The target is a bacterial phosphoenolpyruvate-utilizing N-terminal domain-containing protein, possibly a single domain of it.

Target sequence: ANAAIFEVHQMMLMDLDYVDSIKNIITTQEVNTEYAVATTGDNFSRMFASMDDAYMQGRAADVKDVSDRLLGILS

Starting nanobody (VHH), numbered sequentially like the target: QVQLQESGGGLVQPGGSLRLSCAASGLISDNIMWSWYRQAPGKERELVATTISNGSFIQYADSVKGRFTISRDNAKNTVSLQMNSLKPEDTAVYYCNLIEVTDDDTNDYWGQGTQVTVSS

This is the structural model for those sequences.
Amino acid sequence: ANAAIFEVHQMMLMDLDYVDSIKNIITTQEVNTEYAVATTGDNFSRMFASMDDAYMQGRAADVKDVSDRLLGILS
Amino acid sequence: QVQLQESGGGLVQPGGSLRLSCAASGLISDNIMWSWYRQAPGKERELVATTISNGSFIQYADSVKGRFTISRDNAKNTVSLQMNSLKPEDTAVYYCNLIEVTDDDTNDYWGQGTQVTVSS
């Protein structure tokens, strides 16, 4: 697979409103950004991994990877 | 335990509309993902639409984009699928699916299915 395919996967993850979910947790639960990123990543990853759809199951790894990268930046 | 009840299926002519609903009882977490799947005779079950209760995530199968709209009412623990511009190839049993995430578990629940038939 070429790099464009992997970039499309990452762009589609952003289209899943991942960032909006993080912001919503911060504002409604009054928690810091690191907690919101960890919580959202775990919830989304477990949800996607459980779906009966191979495409969405593949998104579970993408969500975990993005969450881990963000947590590394915020540390 | 979580119970799912679908409703809204039926027989409709091509170009028509139907609205499916699914209600959940017994939920213990706000971290849930709603999905609609469908299975036509002789075919594998396929994802149609999905949404998450605590965010704005929505995803549709390519074959239904622009025609179907998933929506949820978190207060009533229901999800709906508005199906417009129906085609014969939309004929299937439609299943409501709910994935509930808690601290310790990920739980997967399915409705019994509701028949949608699009026929001239």
């Amino acid at each position: 697979a070429n790099a464009a395919i992997f970039e499309v996967h990452q762009m589609m993850l952003m289209d899943l409103d991942y960032v909006d979910s993080i912001k919503n947790i911060i504002t409604t639960q009054e928690v810091n950004t690191e907690y919101a990123v960890a919580t959202t990543g775990d919830n989304f990853s477990r949800m996607f991994a459980s779906m009966d759809d191979a495409y969405m199951q593949g998104r579970a790894a993408d969500v975990k990877d993005v969450s881990d990268r963000l947590l590394g930046i915020l540390s | 335990q979580v119970q799912l009840q679908e409703s809204g299926g039926g027989l409709v002519q091509p170009g028509g509309s139907l609205r499916l609903s699914c209600a959940a009882s017994g939920l213990i977490s706000d971290n849930i993902m709603w999905s609609w799947y469908r299975q036509a005779p002789g075919k594998e079950r396929e994802l149609v639409a999905t949404t998450i209760s605590n965010g704005s995530f929505i995803q549709y199968a390519d074959s239904v984009k622009g025609r179907f709209t998933i929506s949820r009412d978190n207060a009533k623990n229901t999800v709906s699928l508005q199906m417009n511009s129906l085609k014969p190839e939309d004929t299937a049993v439609y299943y409501c699916n709910l994935i509930e995430v808690t601290d310790d578990d990920t739980n997967d629940y399915w409705g019994q299915g509701t028949q949608v038939t699009v026929s001239s």

All structures and binding outcomes here are computational predictions, and none has been measured.

## Step 1

Nanobody Thr50 (CDR2), which packs against target Met51, is mutated to Arg, and Asp108 (CDR3), which grazes target Ser50, to Trp. Predicted affinity falls sharply from the starting design, which remains the reference. No reliable pose emerges; either larger side chain may crowd the interface.

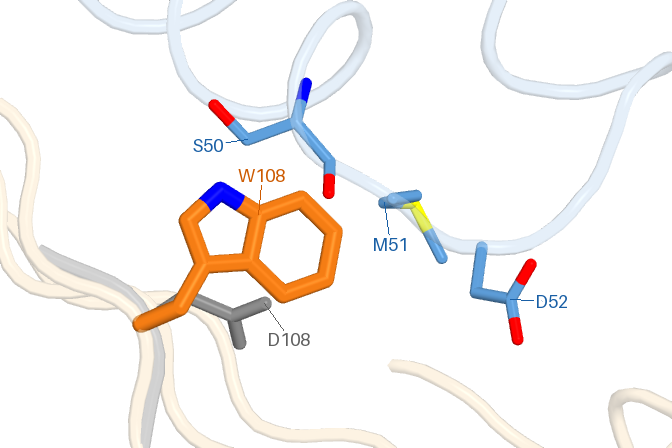
Asp108 to Trp on the earlier pose near target Ser50, Met51 and Asp52, with old side chains gray, new ones orange and target residues blue. Each close-up shows one of several predicted models, with close polar atoms joined by dashes; a bond that most other predictions lack is treated as absent in the text.

## Step 2

Met33 (CDR1), against target Met47, Phe48 and Met51, becomes Leu. Phe57 (CDR2), against target Leu16, Phe48 and Met56, becomes Val. The pair is predicted to be beneficial, and the variant becomes the reference. Leu33 keeps all three partners. Val57 makes no lasting contact, but nanobody Ile58 takes over target Phe48 and Met56, perhaps compensating for the lost ring.

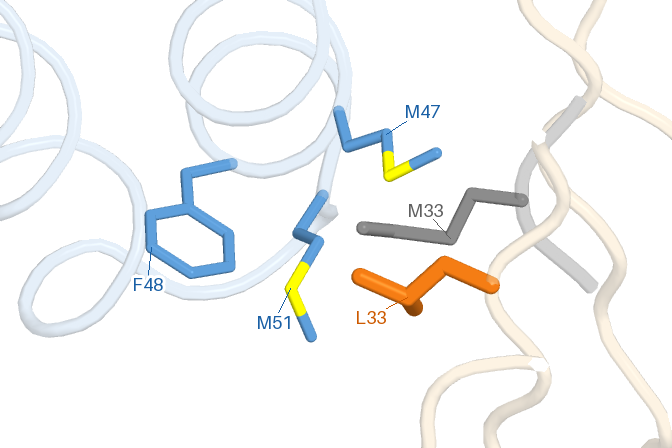
Met33 to Leu, with target Met47, Phe48 and Met51.

## Step 3

Thr50, on target Met51, changes to Glu; Gly55 (CDR2), brushing target Asp17, to Val; and Thr106 (CDR3), brushing target Arg46 and Ser50, to Gln. The modelled interaction gets much weaker, so the reference stands. The pose is uncertain, though burying a carboxylate against methionine is one plausible cost.

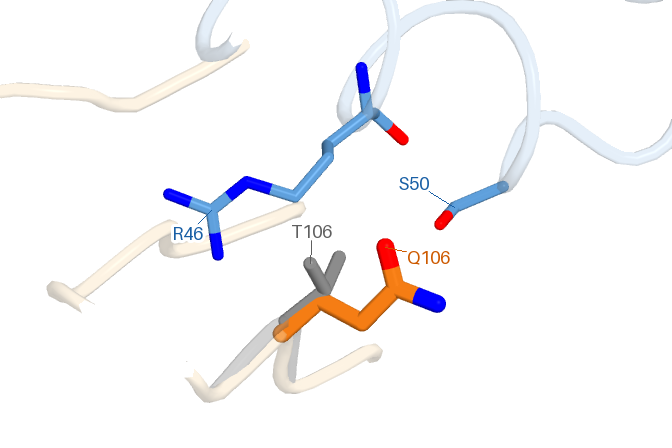
Thr106 to Gln on the earlier pose, with target Arg46 and Ser50.

## Step 4

Ser35 (CDR1), in slight contact with target Met51, becomes Asp. Thr102 (CDR3), whose backbone hydrogen-bonds to target Arg46, becomes Asn, and Thr106, near target Arg46 and Ser50, becomes Leu. The set is predicted to be strongly deleterious and is dropped. No dependable pose is available to explain this, although Asp35 could again put charge beside nonpolar Met51.

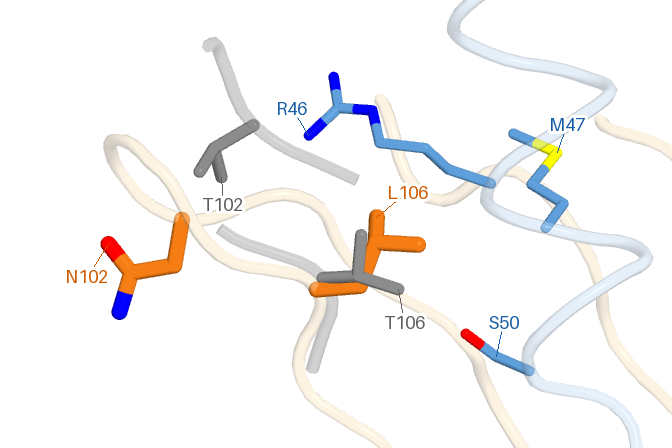
Thr106 to Leu and Thr102 to Asn on the earlier pose, with target Arg46, Met47 and Ser50.

## Step 5

Ile32 (CDR1), grazing target Met47, changes to Val. In CDR2, Asn54, which rests on target Asp17, changes to Arg, and Ser56, which hydrogen-bonds to it, to Asn. Predicted affinity is essentially unchanged, and the reference stays. Arg54 forms no stable contact and Asn56 only brushes Asp17. Nanobody Ile58 and Ile99 lose packing, which a new hydrogen bond from Thr106 to target Arg46 may offset.

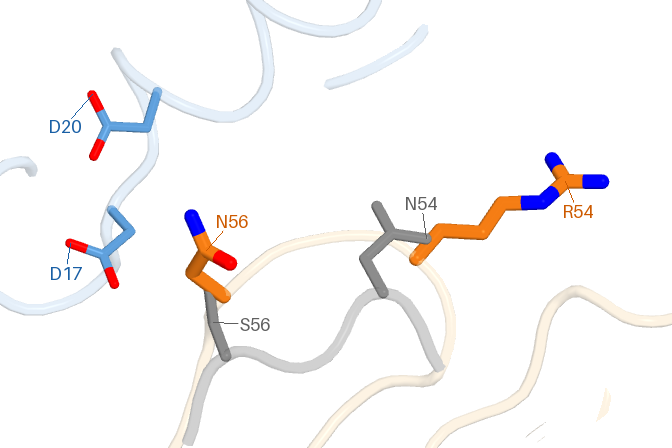
Ser56 to Asn and Asn54 to Arg, with target Asp17 and Asp20 and the old binder overlaid on the new pose.

## Step 6

Asn54 and Ser56, both contacting target Asp17, become Lys and Thr, while Val57, without a steady partner, becomes Tyr. This variant is predicted to bind more tightly and is the new reference. Tyr57 packs against target Met14, Phe48 and Met56, replacing nanobody Ile58 on the last two. Thr56 and the Tyr57 backbone hydrogen-bond to Asp17, Lys54 makes no steady contact, and Thr106 bonds to target Arg46. Aromatic packing beside polar anchors may explain the gain.

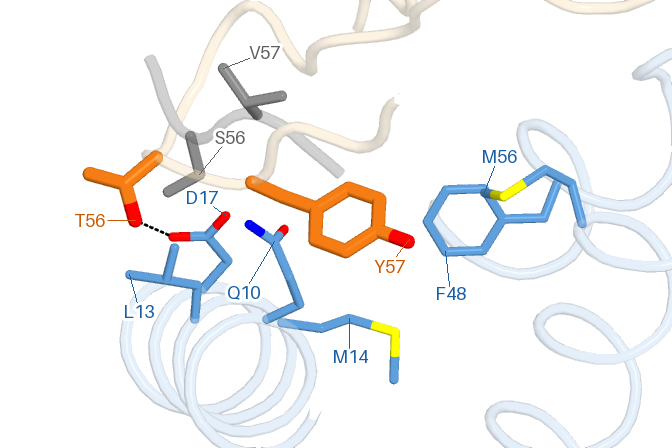
Val57 to Tyr and Ser56 to Thr, with target Met14, Asp17, Phe48 and Met56 and the old binder overlaid on the new pose.

## Step 7

Asn31 (CDR1), lightly touching target Asn43 and Met47, is mutated to Phe; Gly55, near target Asp17, to Lys; and Thr106, hydrogen-bonded to target Arg46, to Met. The combination is predicted to be very harmful and is discarded. Phe31 reaches target Phe44 and Met106 lies against Arg46 and Met47, but the pose shifts. The added packing apparently cannot replace the hydrogen bonds lost at nanobody positions 56 and 106.

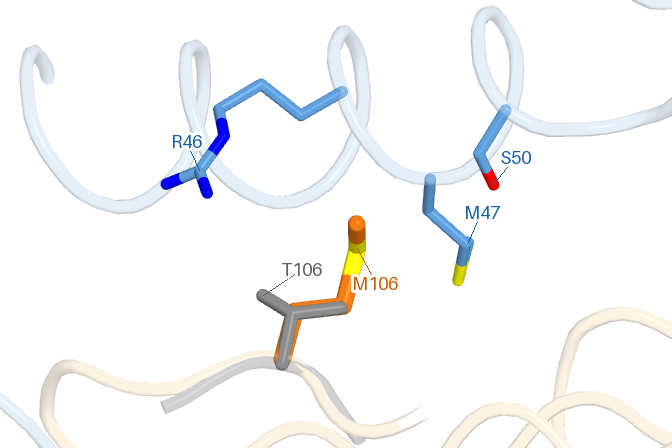
Thr106 to Met, with target Arg46, Met47 and Ser50 and the old binder overlaid on the new pose.

## Step 8

In CDR3, Ile99, on target Ser50 and Met51, becomes Leu, and Val101, on target Asn43, Arg46 and Met47, becomes Lys. Predicted affinity decreases steeply; the reference holds. Leu99 keeps its partners. Lys101 hydrogen-bonds to Asn43 but brings positive charge close to Arg46, and repulsion may explain why the pose moves and nanobody Thr56 releases target Asp17.

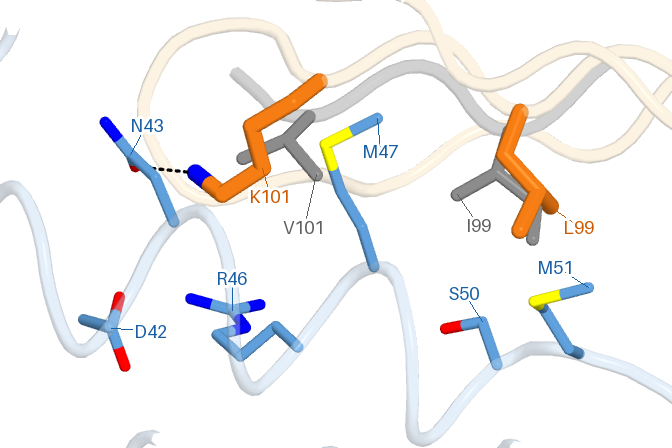
Val101 to Lys and Ile99 to Leu, with target Asn43, Arg46, Met47, Ser50 and Met51.

## Step 9

Gly55, near target Asp17, changes to Lys; Tyr57, on target Met14, Phe48 and Met56, to Phe; and Ile58, grazing target Gln10, to Met. Together they are predicted to be neutral and are not carried forward. Lys55 hydrogen-bonds to target Ser21 and the Leu16 backbone, Phe57 still covers Phe48 and Met56, and Met58 has no steady partner. Nanobody residues 56 and 57 exchange bonds to Asp17 for backbone pairing with target Asp15, seemingly an even trade.

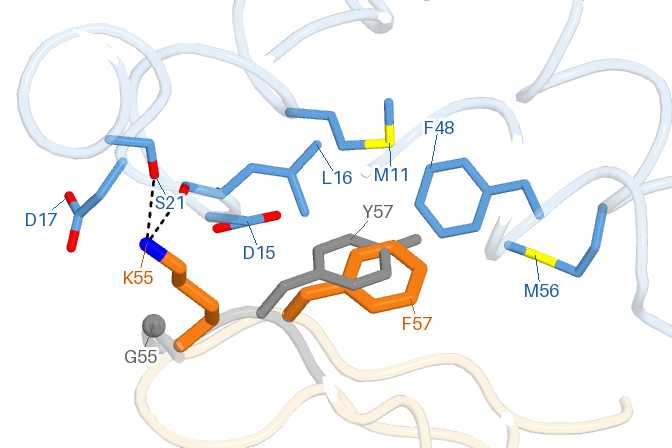
Tyr57 to Phe and Gly55 to Lys, with target Asp15, Leu16, Ser21, Phe48 and Met56.

## Step 10

Gly55, beside target Asp17, and Thr106, bonded to target Arg46, both become Glu. The variant is predicted to bind far more weakly and is set aside. Glu106 does form a salt bridge with Arg46, and Glu55 hydrogen-bonds to target Ser21. However, the nanobody's Thr56 backbone bond and some Tyr57 and Val101 packing disappear. Extra negative charge may also suit the target's acidic Asp15–Asp17 stretch poorly.

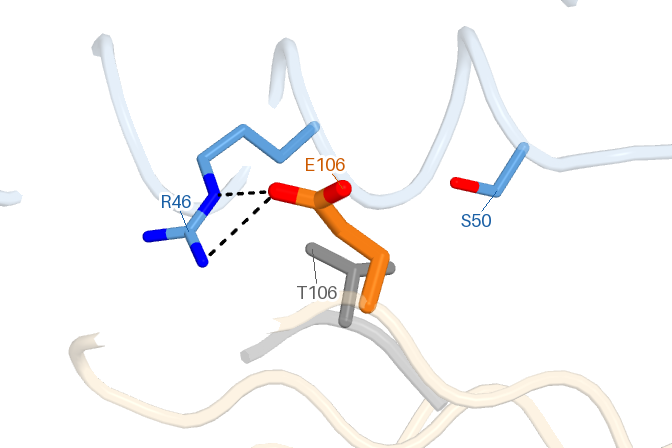
Thr106 to Glu, with target Arg46 and Ser50.

## Step 11

Leu33, against target Met47, Phe48 and Met51, is mutated to Phe; Ile99, against target Ser50 and Met51, to Val; and Asp103 (CDR3), brushing target Arg46, to Asn. The modelled interaction gets stronger, making this the reference. Phe33 adds target Met56 to its partners, Val99 retains only Ser50, and Asn103 stays peripheral. Nanobody Thr50 and Ile52 gain packing, and Thr56 switches from target Asp17 to Asp15. The ring plausibly fills the methionine-rich patch better, though its contribution is not isolated.

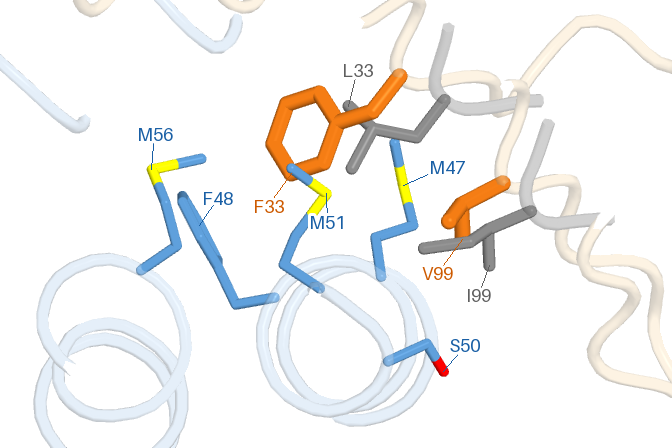
Leu33 to Phe and Ile99 to Val, with target Met47, Phe48, Ser50, Met51 and Met56.

## Step 12

Phe33, on that patch, becomes Ile; Thr56, hydrogen-bonded to target Asp15, becomes Val; and Val101, on target Asn43, Arg46 and Met47, becomes Gly. A large decrease in predicted affinity leaves the reference in place. Ile33 misses target Met56, Val56 keeps the backbone bond but lacks a hydroxyl, and Gly101 scarcely reaches Met47. These losses probably add up.

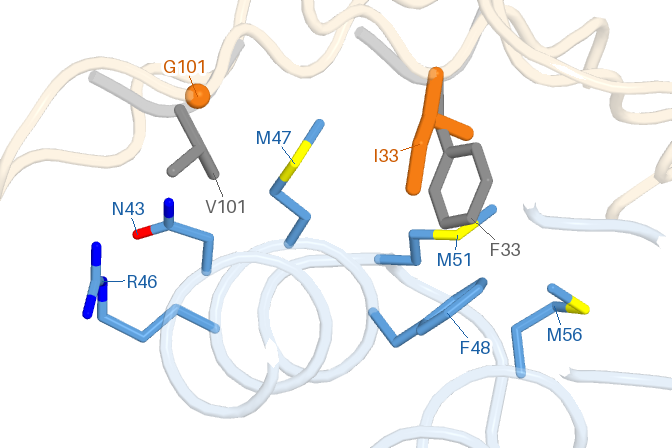
Phe33 to Ile and Val101 to Gly, with target Asn43, Arg46, Met47, Phe48, Met51 and Met56.

## Step 13

Asn31, near target Asn43 and Met47, changes to Gly; Thr50, on target Met51 and Met56, to Ile; and Tyr57, on target Met12, Asp15, Leu16, Phe48 and Met56, to Phe. The set is predicted to be highly deleterious and is not kept. No trustworthy pose results. Since Phe57 appeared in a neutral variant, suspicion falls more on Gly31 or Ile50, and position 50 may have little room.

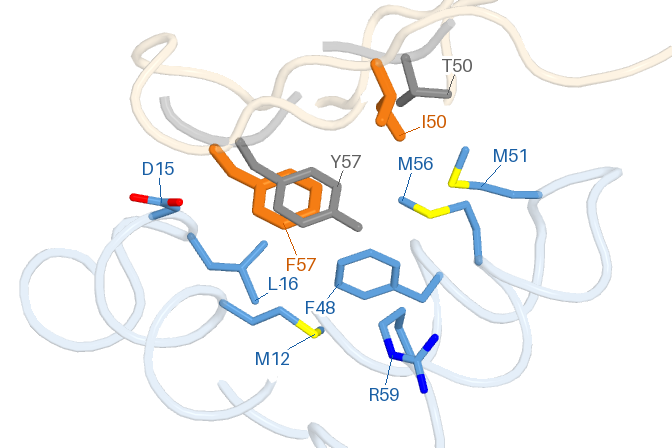
Tyr57 to Phe and Thr50 to Ile on the earlier pose, with target Met12, Asp15, Leu16, Phe48, Met51 and Met56.

## Step 14

Ile32, grazing target Met47, becomes Tyr; Gly55, grazing target Asp15 and Asp17, becomes Thr; and Thr56, bonded to Asp15, becomes Ser. Binding is predicted to weaken, so the reference is retained. Tyr32 stays marginal, Thr55 meets target Leu16 and Phe44, and Ser56 keeps only the backbone bond. Nanobody Phe33 loses target Phe48 and Met56, and Leu47 loses Met51, suggesting that peripheral packing comes at the core's expense.

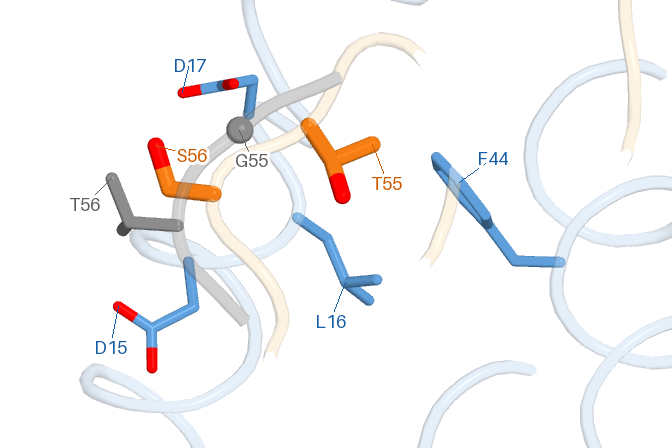
Gly55 to Thr and Thr56 to Ser, with target Asp15, Leu16, Asp17 and Phe44.

## Step 15

Val99, against target Ser50, is mutated to His, and Asp105 (CDR3), whose backbone bonds to target Arg46, to Glu. The pair is predicted to be harmful and is dropped. His99 hydrogen-bonds to Ser50 and the target's Met47 backbone, while Glu105 disengages. Nanobody Tyr37 loses its bond to target Asp52, and Thr50 and Ile52 lose packing, perhaps because the bulkier ring displaces them.

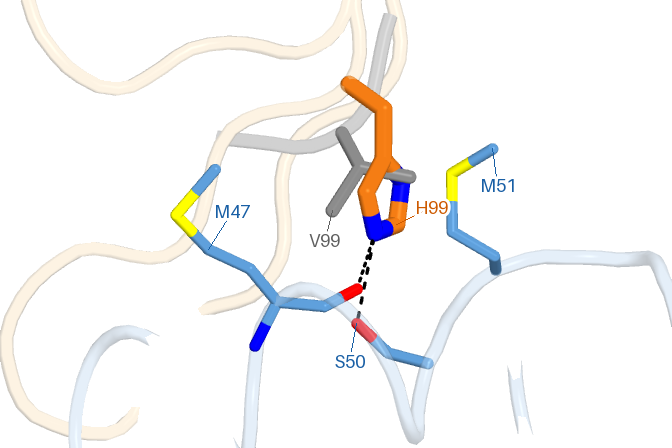
Val99 to His, with target Met47, Ser50 and Met51.

## Step 16

Ile32, near target Met47, changes to Val; Thr56, bonded to target Asp15, to Tyr; and Thr102, whose backbone bonds to target Arg46, to Asn. Predicted affinity decreases, and the reference stands. Val32 and Asn102 preserve the old contacts, but nanobody Ile52 and Val99 lose packing. Tyr56 keeps only the backbone bond, so the missing side-chain bond to Asp15 is a likely contributor.

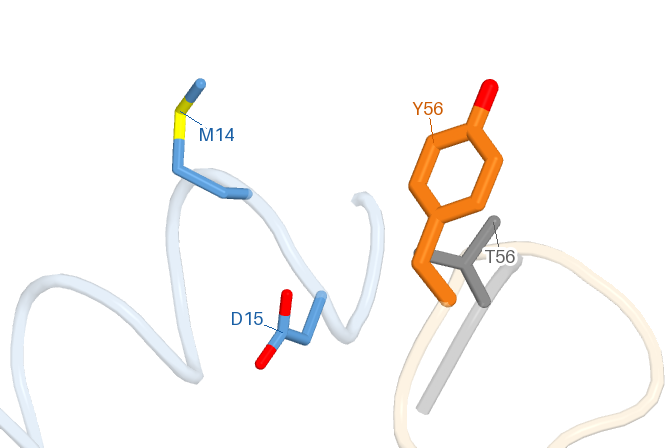
Thr56 to Tyr, with target Met14 and Asp15.

## Final design

The best design is that of step 11, which is predicted to bind much more tightly than the start, with a confidently modelled interface. It carries Met33 to Phe, Asn54 to Lys, Ser56 to Thr, Phe57 to Tyr, Ile99 to Val and Asp103 to Asn.

Final sequence: QVQLQESGGGLVQPGGSLRLSCAASGLISDNIFWSWYRQAPGKERELVATTISKGTYIQYADSVKGRFTISRDNAKNTVSLQMNSLKPEDTAVYYCNLVEVTNDDTNDYWGQGTQVTVSS

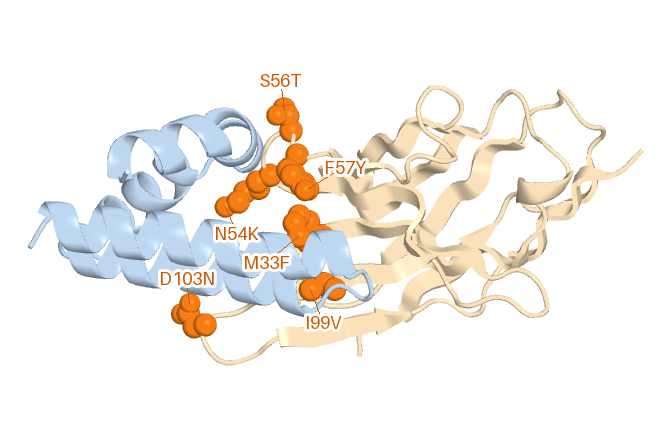
The final complex, with the target pale blue, the binder pale orange and side chains differing from the start as orange spheres.

The predictions favor covering the target's hydrophobic patch of Leu16, Met47, Phe48, Met51 and Met56 with aromatics at nanobody positions 33 and 57, supported by Ile52 and compact Thr50, Val99 and Val101. Polar anchors surround this core: Thr56 bonds to target Asp15, Thr106 and the CDR3 backbone hold target Arg46, and framework Tyr37 and Arg45, never varied, engage target Asp52.

Because mutations came in groups, individual preferences remain inferences. The predictions disfavor larger or charged residues at nanobody position 50, charge or loss of the side chain at 101, and replacing Thr56 or Thr106, while side chains at Gly55 bring no net gain. New hydrogen bonds or salt bridges appear not to pay when they disturb the existing packing and anchors.